# Substitutions in a minibinder against a trypanosomatid transmembrane protein

The target was a transmembrane protein from the Trypanosomatidae, or possibly one domain of it. Its binding site was mostly helical, combining a largely nonpolar surface with a patch of basic residues and a short stretch of loop.

Target sequence: MVNLSAKFHISASNHREFHIYYLAKHSKKWTRRMHLIGTAVGVVGTAVSVMRMSAIGATVSAVAGVMICWAGDAIVEKTQPTTFKNPIWSAMSNFKMAASMLKGDMSI

Starting sequence of the 90-residue minibinder: PLEEEVEDSAILLFILIHFHLFLNVWINQLQAYAAAKAAAGGGGSKKLVKIAKKIIKILKKIQKKIKKLIKKTMKELKKKIEELEEEEAQ

The two are predicted to dock like this:
């Protein structure tokens, strides 16, 4: 049986529906781990750079975090990042997924 | 349902606040850059100062929109938390 939901162009009407699609597109453990790592790098690096008032540091940290996430998408999941479909809902879903992993609701 | 809506609003607020702070650091550093270049003088410096001031204006416009979104998201989050508390009191 082929996963028919992956073949349809699903048009989500809210973030809750988009998040189901998001988790399906980040199905492999190493994809999710790379997103967790990329999120940590981006958030911590940006926070430190903001406290040091370094705009370049904040930008480099944010870009590095995104590149780690997208590397997981491209190399492990072998998909196009969902960011290009909806950047805000993708960012929200990325943090929601990271929180689920840290709370123990999703395996690491 | 309502708990997920609270979580989603909180995550969006987190993203918006951090982007606001990111923009603030850039605006502050570009203002300092423009001031330093204006004091140093020179023909090339005048062009760089004009470009920096133009970028600052754009970033301030974006930051104003983000502040409005933060206010809106905070109102929505507060309302959803109150609704959740009413449900749990039953």
């Amino acid at each position: 049986m082929v996963n028919l939901s992956a073949k349809f162009h699903i048009s989500a009407s809210n973030h809750r529906e988009f998040h189901i699609y998001y988790l399906a597109k980040h199905s492999k453990k190493w994809t999710r781990r790379m997103h967790l790592i990329g999120t940590a790098v981006g958030v911590v690096g940006t926070a430190v750079s903001v406290m040091r008032m370094s705009a370049i540091g904040a930008t480099v940290s944010a870009v590095a975090g995104v590149m780690i996430c997208w590397a997981g998408d491209a190399i492990v999941e072998k998909t196009q990042p969902t960011t290009f479909k909806n950047p805000i809902w993708s960012a929200m879903s990325n943090f929601k997924m990271a929180a689920s992993m840290l709370k123990g609701d999703m395996s690491i | 349902p309502l708990e997920e809506e609270v979580e989603d609003s909180a995550i969006l607020l987190f993203i918006l606040i951090h982007f606001h702070l990111f923009l603030n650091v850039w605006i502050n550093q570009l203002q300092a850059y423009a001031a330093a270049k204006a004091a140093a003088g020179g023909g090339g410096s005048k062009k760089l100062v004009k470009i920096a001031k133009k970028i600052i204006k754009i970033l301030k416009k974006i930051q104003k929109k983000i502040k409005k979104l933060i206010k809106k998201t905070m109102k929505e989050l507060k309302k959803k938390i109150e609704e959740l508390e009413e449900e749990e009191a039953q």

All structures and binding outcomes here were computed predictions, and none was measured in an experiment.

The starting binder met the site with its first helix. Binder E4, E7 and D8 faced the patch formed by target H15, R16, K96 and K103. Binder I11, L12, F14 and I15 covered the area around target M92 and F95. Farther along, binder F22, V25, W26, N28 and Q29 lay against the stretch from target V50 to T59. Each candidate carried a substitution in the binder and was compared with the parent sequence, meaning the best design up to that point.

## 1. W26->L

Note: W26->L was expected to weaken the complex greatly. The tryptophan had rested against target A55 and hydrogen-bonded to target T59, whereas the leucine candidate could not be placed reliably on the target. Leucine is smaller and has no side-chain donor, so the loss of ring surface, the hydrogen bond or both may have been responsible. The parent sequence was kept.

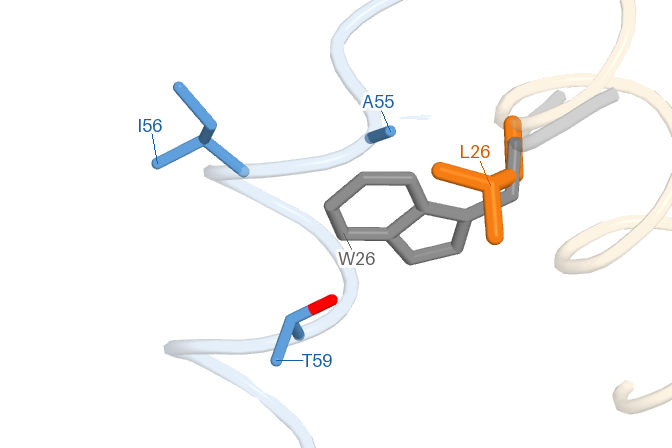
W26->L beside target A55, I56 and T59, with the old side chain in gray, the new one in orange and target residues in blue. The close-ups each come from a single predicted structure, whose polar contacts are dashed; the text goes by what most predictions agree on, which may be fewer bonds.

## 2. D8->A

In terms of predicted binding, D8->A was a large step backward from the parent sequence. The aspartate had formed a salt bridge with target K96, hydrogen-bonded to target H15 and touched target M92. With alanine, no dependable binding mode emerged. A methyl group cannot replace those polar interactions, which suggested that the carboxylate helped anchor this end of the helix. D8 stayed.

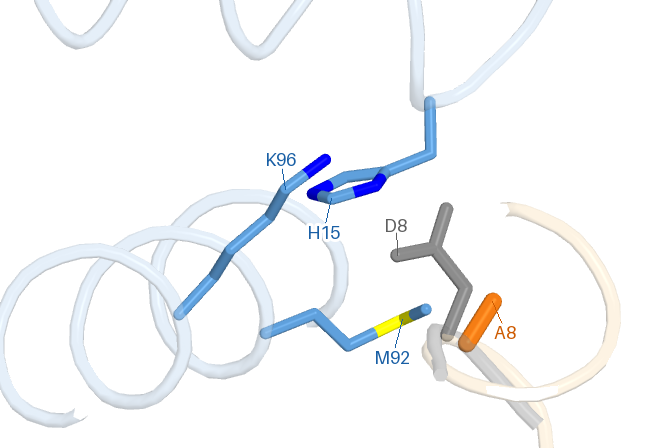
D8->A with target H15, M92 and K96.

## 3. Q29->H

Basically, Q29->H pushed predicted binding sharply upward. The glutamine had hydrogen-bonded to the backbone of target M53 and A55 and lain against target S54 and A55. Histidine kept only the packing against A55, so the contacts did not explain the gain. A less flexible side chain may have suited the edge of the target loop, but this was conjecture. The candidate became the parent sequence.

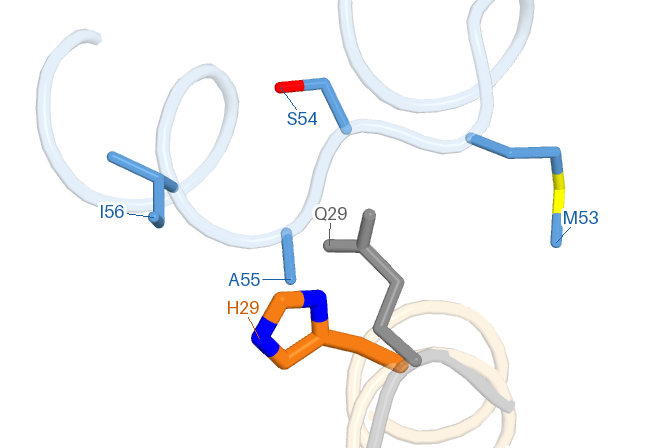
Q29->H with target M53, S54, A55 and I56.

## 4. W26->F

Given W26->F, the binder was predicted to bind the target far worse. Tryptophan's packing on target A55 and its hydrogen bond to target T59 gave way to an uncertain placement of the binder. Phenylalanine is aromatic but, like leucine, is smaller than tryptophan and lacks its ring NH. Together these candidates suggested that the position needed the indole's size or its donor, beyond simple hydrophobicity. W26 was retained.

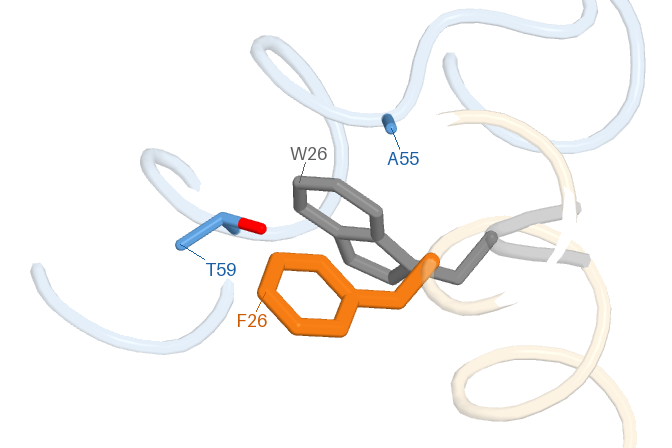
W26->F next to target A55 and T59.

## 5. I51->L

Note: I51->L was expected to leave the complex essentially unchanged. This position lay in the binder's second helix, and neither isoleucine nor leucine made a lasting contact with the target. An exchange of similar nonpolar side chains away from the interface probably disturbed little. It was not carried forward.

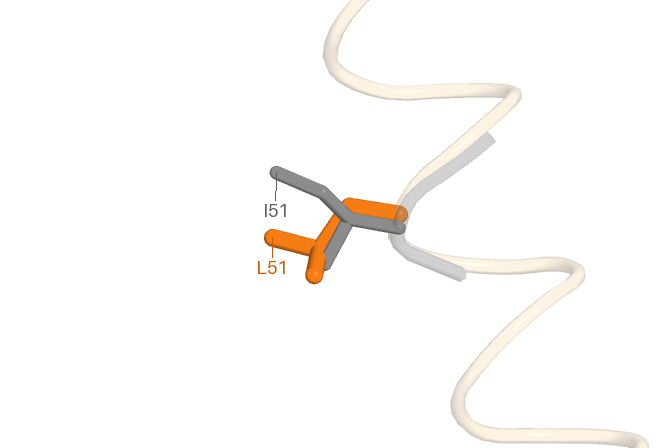
I51->L, with no target residue near enough to be drawn.

## 6. I15->M

In terms of modelled binding, I15->M was an improvement over the parent sequence. Methionine lay against target A91, M92 and F95, as isoleucine had. Nearby, binder F14 gained contact with target V43, while binder L12 lost contact with target M92. The longer, unbranched side chain may have adapted better to this nonpolar surface and let the helix settle differently. The new parent sequence carried I15->M/Q29->H.

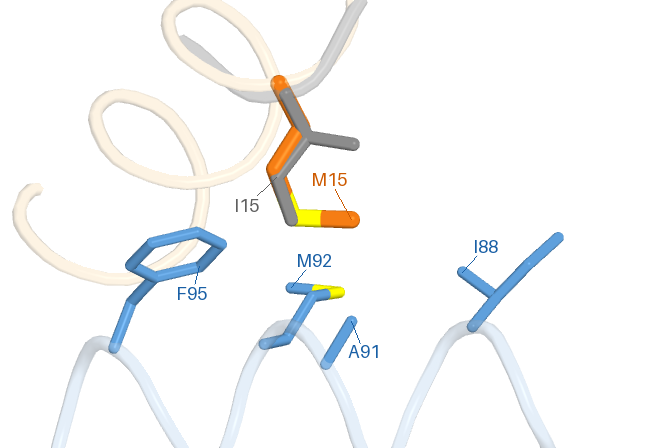
I15->M among target I88, A91, M92 and F95.

## 7. A32->Q

Basically, A32->Q moved predicted binding in neither direction. The position sat about one helical turn past binder H29, and neither residue engaged the target consistently. The added amide apparently found no partner there, and the parent sequence kept its alanine.

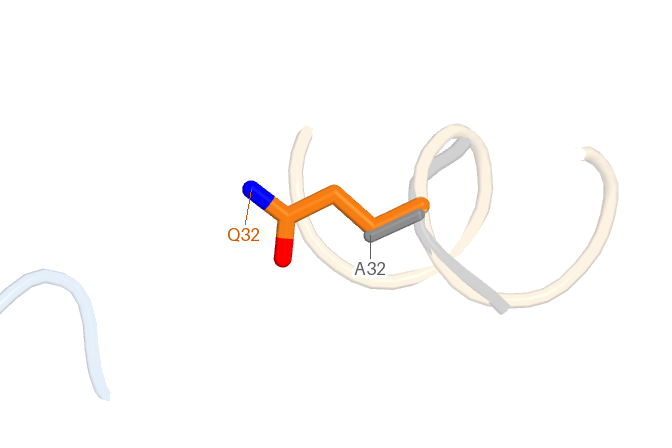
A32->Q, with no target residue within drawing range.

## 8. F14->E

With F14->E, the binder was expected to bind much more weakly. The phenylalanine ring had packed against target V43 and F95, and the glutamate candidate had no trustworthy docked arrangement. Those nonpolar neighbours offer nothing to compensate a carboxylate for losing its water, so both the new charge and the missing ring probably mattered. The substitution was dropped.

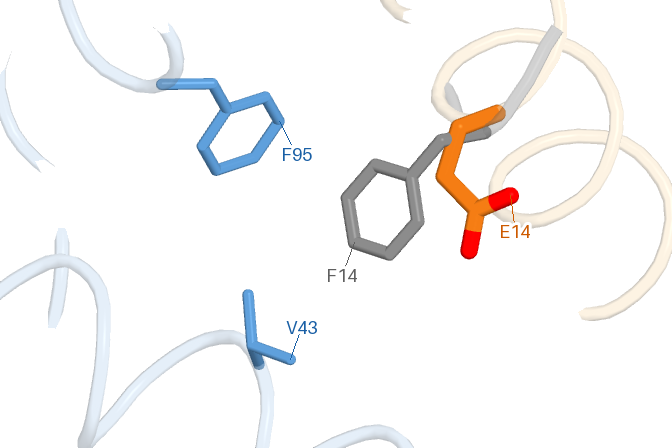
F14->E facing target V43 and F95.

## 9. I11->E

Note: I11->E was predicted to weaken the complex severely. In the parent sequence, isoleucine fitted against target M92, F95 and K96. With glutamate, the binder's position became uncertain. The target lysine might have seemed a salt-bridge partner, but the result suggested that close nonpolar packing mattered more at this spot. I11 remained.

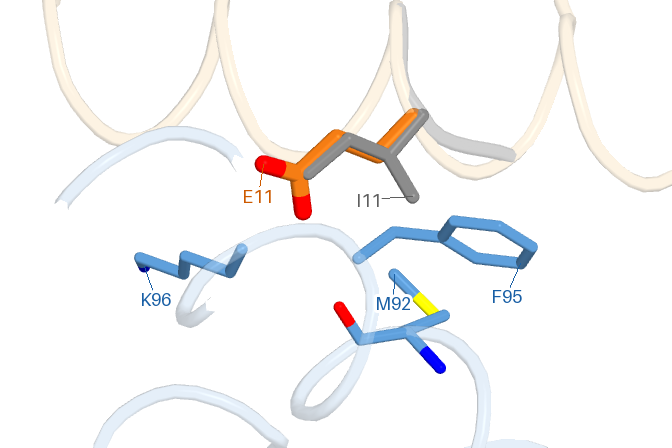
I11->E, laid onto the earlier design's pose, with target M92, F95 and K96.

## 10. V25->F

In terms of computed binding, V25->F was a major setback. Valine had nestled against target V50, M53, S54 and A55, and phenylalanine kept these contacts except S54. Binder W26 gained contact with target I56, but losses appeared farther away: binder E4 no longer packed against target K96, binder E7 lost its salt bridge to target K103, and binder F14 left target V43. The bulky ring may have shifted the whole helix. The parent sequence stood.

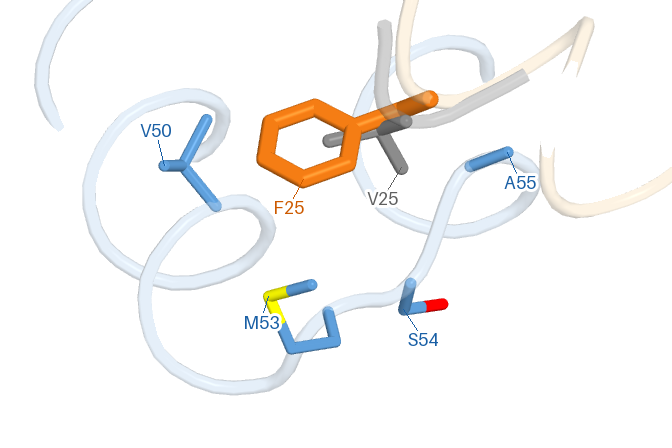
V25->F against target V50, M53, S54 and A55.

## 11. I11->Y

Basically, I11->Y pushed predicted binding downward. Tyrosine still touched target F95 and K96 but lost isoleucine's contact with target M92. Binder D8 and M15 gained packing against target H15 and I88, respectively. However, binder E4 and E7 stopped packing against target K96, and the salt bridge from E7 to target K103 disappeared. The ring probably fitted the space less well and unsettled the neighbouring acidic residues. It was not adopted.

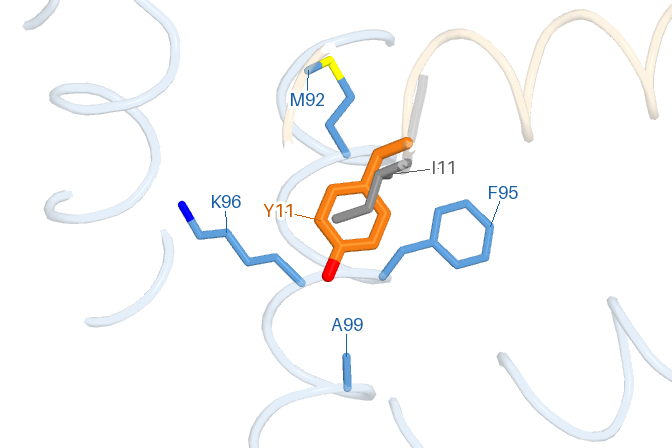
I11->Y with target M92, F95, K96 and A99.

## 12. V25->Y

Given V25->Y, the binder was predicted to hold the target far less well. Valine had sat against target V50, M53, S54 and A55, but no convincing complex formed with tyrosine. As with phenylalanine, the likely cause was too little room for an aromatic ring beside the target loop. V25 was kept.

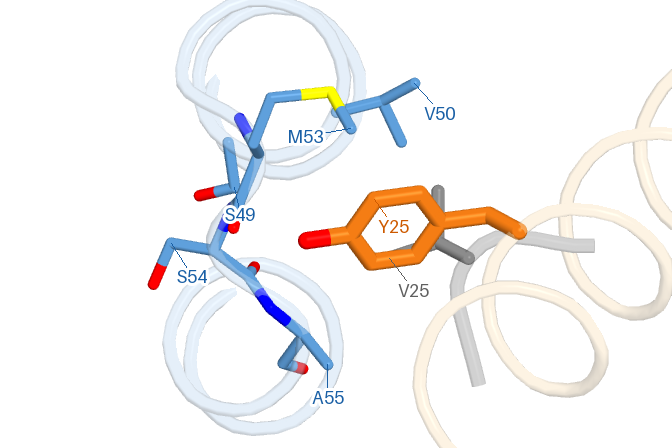
V25->Y near target S49, V50, M53, S54 and A55.

## 13. E4->R

Note: E4->R was expected to weaken the complex. Glutamate had packed against target R16 and K96 and formed salt bridges with them, whereas arginine only grazed R16. Binder E7 exchanged its packing against target K96 for a salt bridge, and binder D8 lost its hydrogen bond to target H15. Reversing the charge beside a basic patch presumably replaced attraction with repulsion, which the new E7 pairing did not offset. E4 stayed.

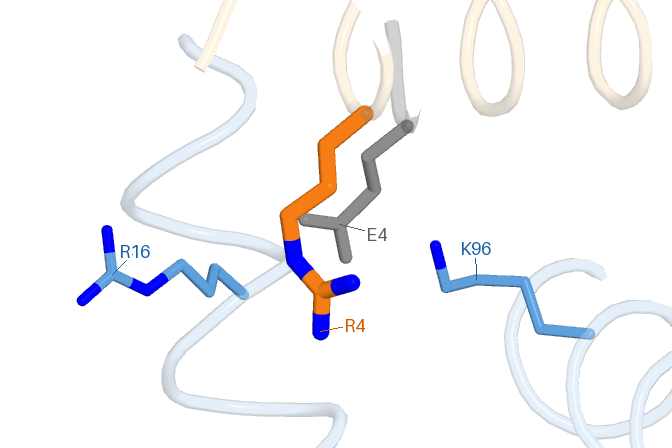
E4->R opposite target R16 and K96.

## 14. F14->R

In terms of predicted binding, F14->R fell far behind the parent sequence. Once arginine replaced the ring that had contacted target V43 and F95, the binder could not be docked with any certainty. Both charge signs had now fared badly here, which pointed to a need for nonpolar contact. The candidate was set aside.

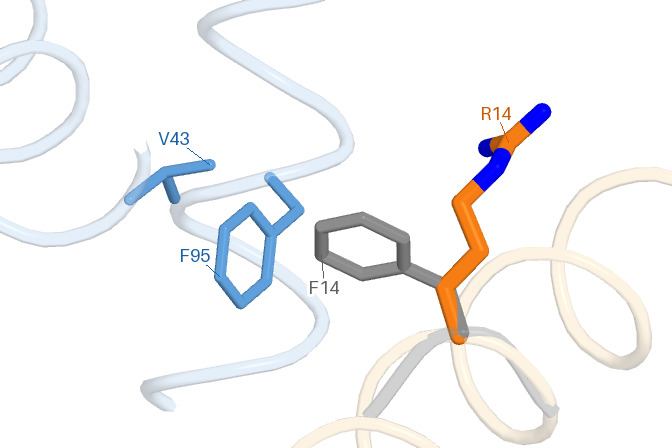
F14->R, superimposed on the earlier design's pose, with target V43 and F95.

## 15. F22->Y

Basically, F22->Y left modelled binding about where it was. Tyrosine preserved phenylalanine's packing against target A58 and T59 and added a hydrogen bond to T59. That bond may only have repaid the cost of taking the hydroxyl out of water. Either ring appeared acceptable, and the parent sequence kept F22.

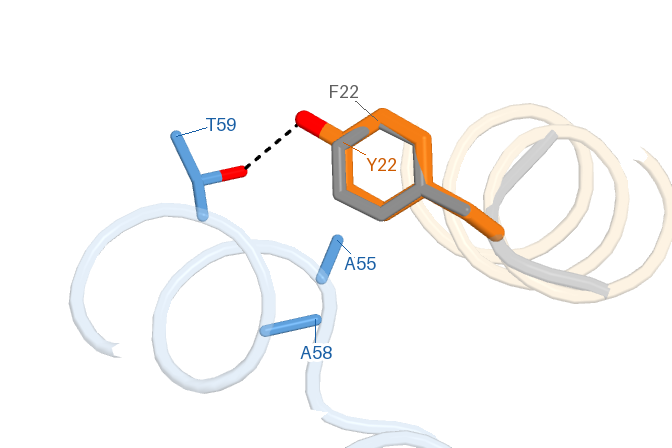
F22->Y alongside target A55, A58 and T59.

## 16. I11->M

With I11->M, the binder was expected to bind far worse. Isoleucine had contacted target M92, F95 and K96, while methionine yielded no reliable bound structure. Read with the glutamate and tyrosine candidates, this suggested that isoleucine's compact, branched shape mattered as well as its hydrophobicity. The exchange that had helped at binder position 15 did not transfer to this position, and I11 was retained.

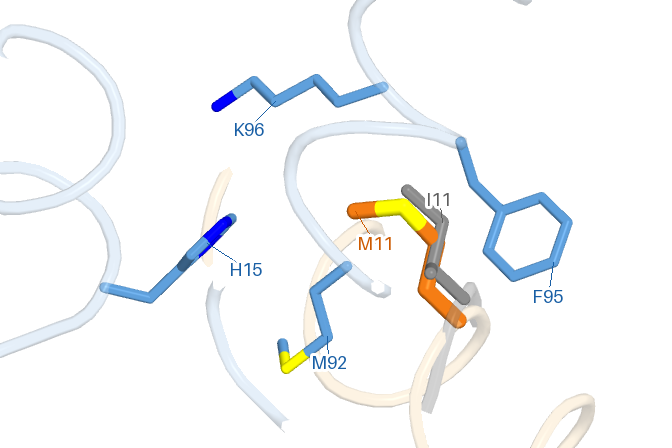
I11->M with target H15, M92, F95 and K96.

## 17. F14->V

Note: F14->V was predicted to weaken the complex. Phenylalanine had reached target V43 and F95, but valine made no persistent target contact, probably because it was too short. The penalty was smaller than with glutamate or arginine, consistent with lost packing being costly and an added charge costing more. The parent sequence was unchanged.

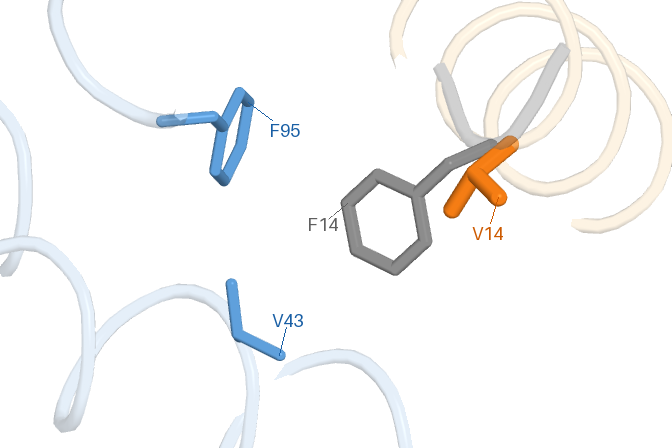
F14->V with target V43 and F95.

## The resulting design

The best design overall carried I15->M/Q29->H. It was predicted to bind far better than the starting design, and its interface was modelled with confidence.

Final sequence: PLEEEVEDSAILLFMLIHFHLFLNVWINHLQAYAAAKAAAGGGGSKKLVKIAKKIIKILKKIQKKIKKLIKKTMKELKKKIEELEEEEAQ

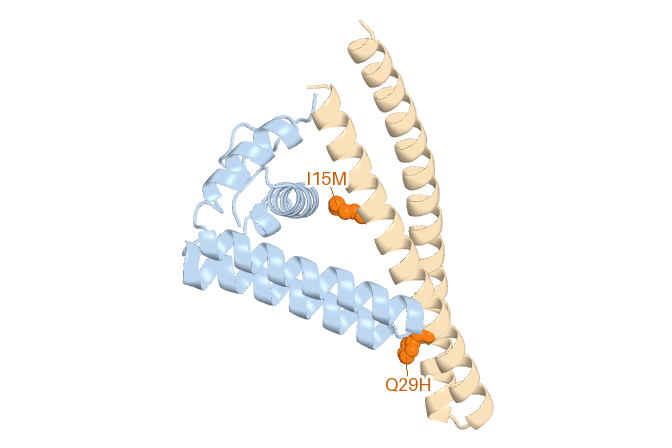
The whole final complex, with the target in pale blue, the binder in pale orange and the side chains changed by I15->M/Q29->H as orange spheres.

## What this target wanted from a binder

The predictions favored an interface carried by one helix, with an acidic end facing the target's basic patch. Binder E4 paired with target R16 and K96, and binder D8 with target H15 and K96. Reversing the charge of E4 or trimming D8 to alanine lowered predicted binding. Binder E7 paired with target K103 but was never varied.

In the middle, the predictions favored nonpolar side chains of particular shapes around target V43, A91, M92 and F95: compact isoleucine at binder position 11, a phenylalanine ring at 14 and flexible methionine at 15. Toward the target loop, they favored phenylalanine or tyrosine at binder position 22, a small valine at 25, tryptophan at 26 within hydrogen-bonding reach of target T59, and histidine over glutamine at 29. Binder N28 touched target M53 and went untested.

The changes to avoid, by these predictions, were glutamate, tyrosine or methionine at binder position 11, charged or short side chains at 14, aromatic bulk at 25, and leucine or phenylalanine at 26. Substitutions outside the interface, at binder positions 32 and 51, made little difference. Hydrogen bonds alone were a poor guide, since predicted binding held level when position 22 gained hydrogen bonding and rose sharply when position 29 lost it.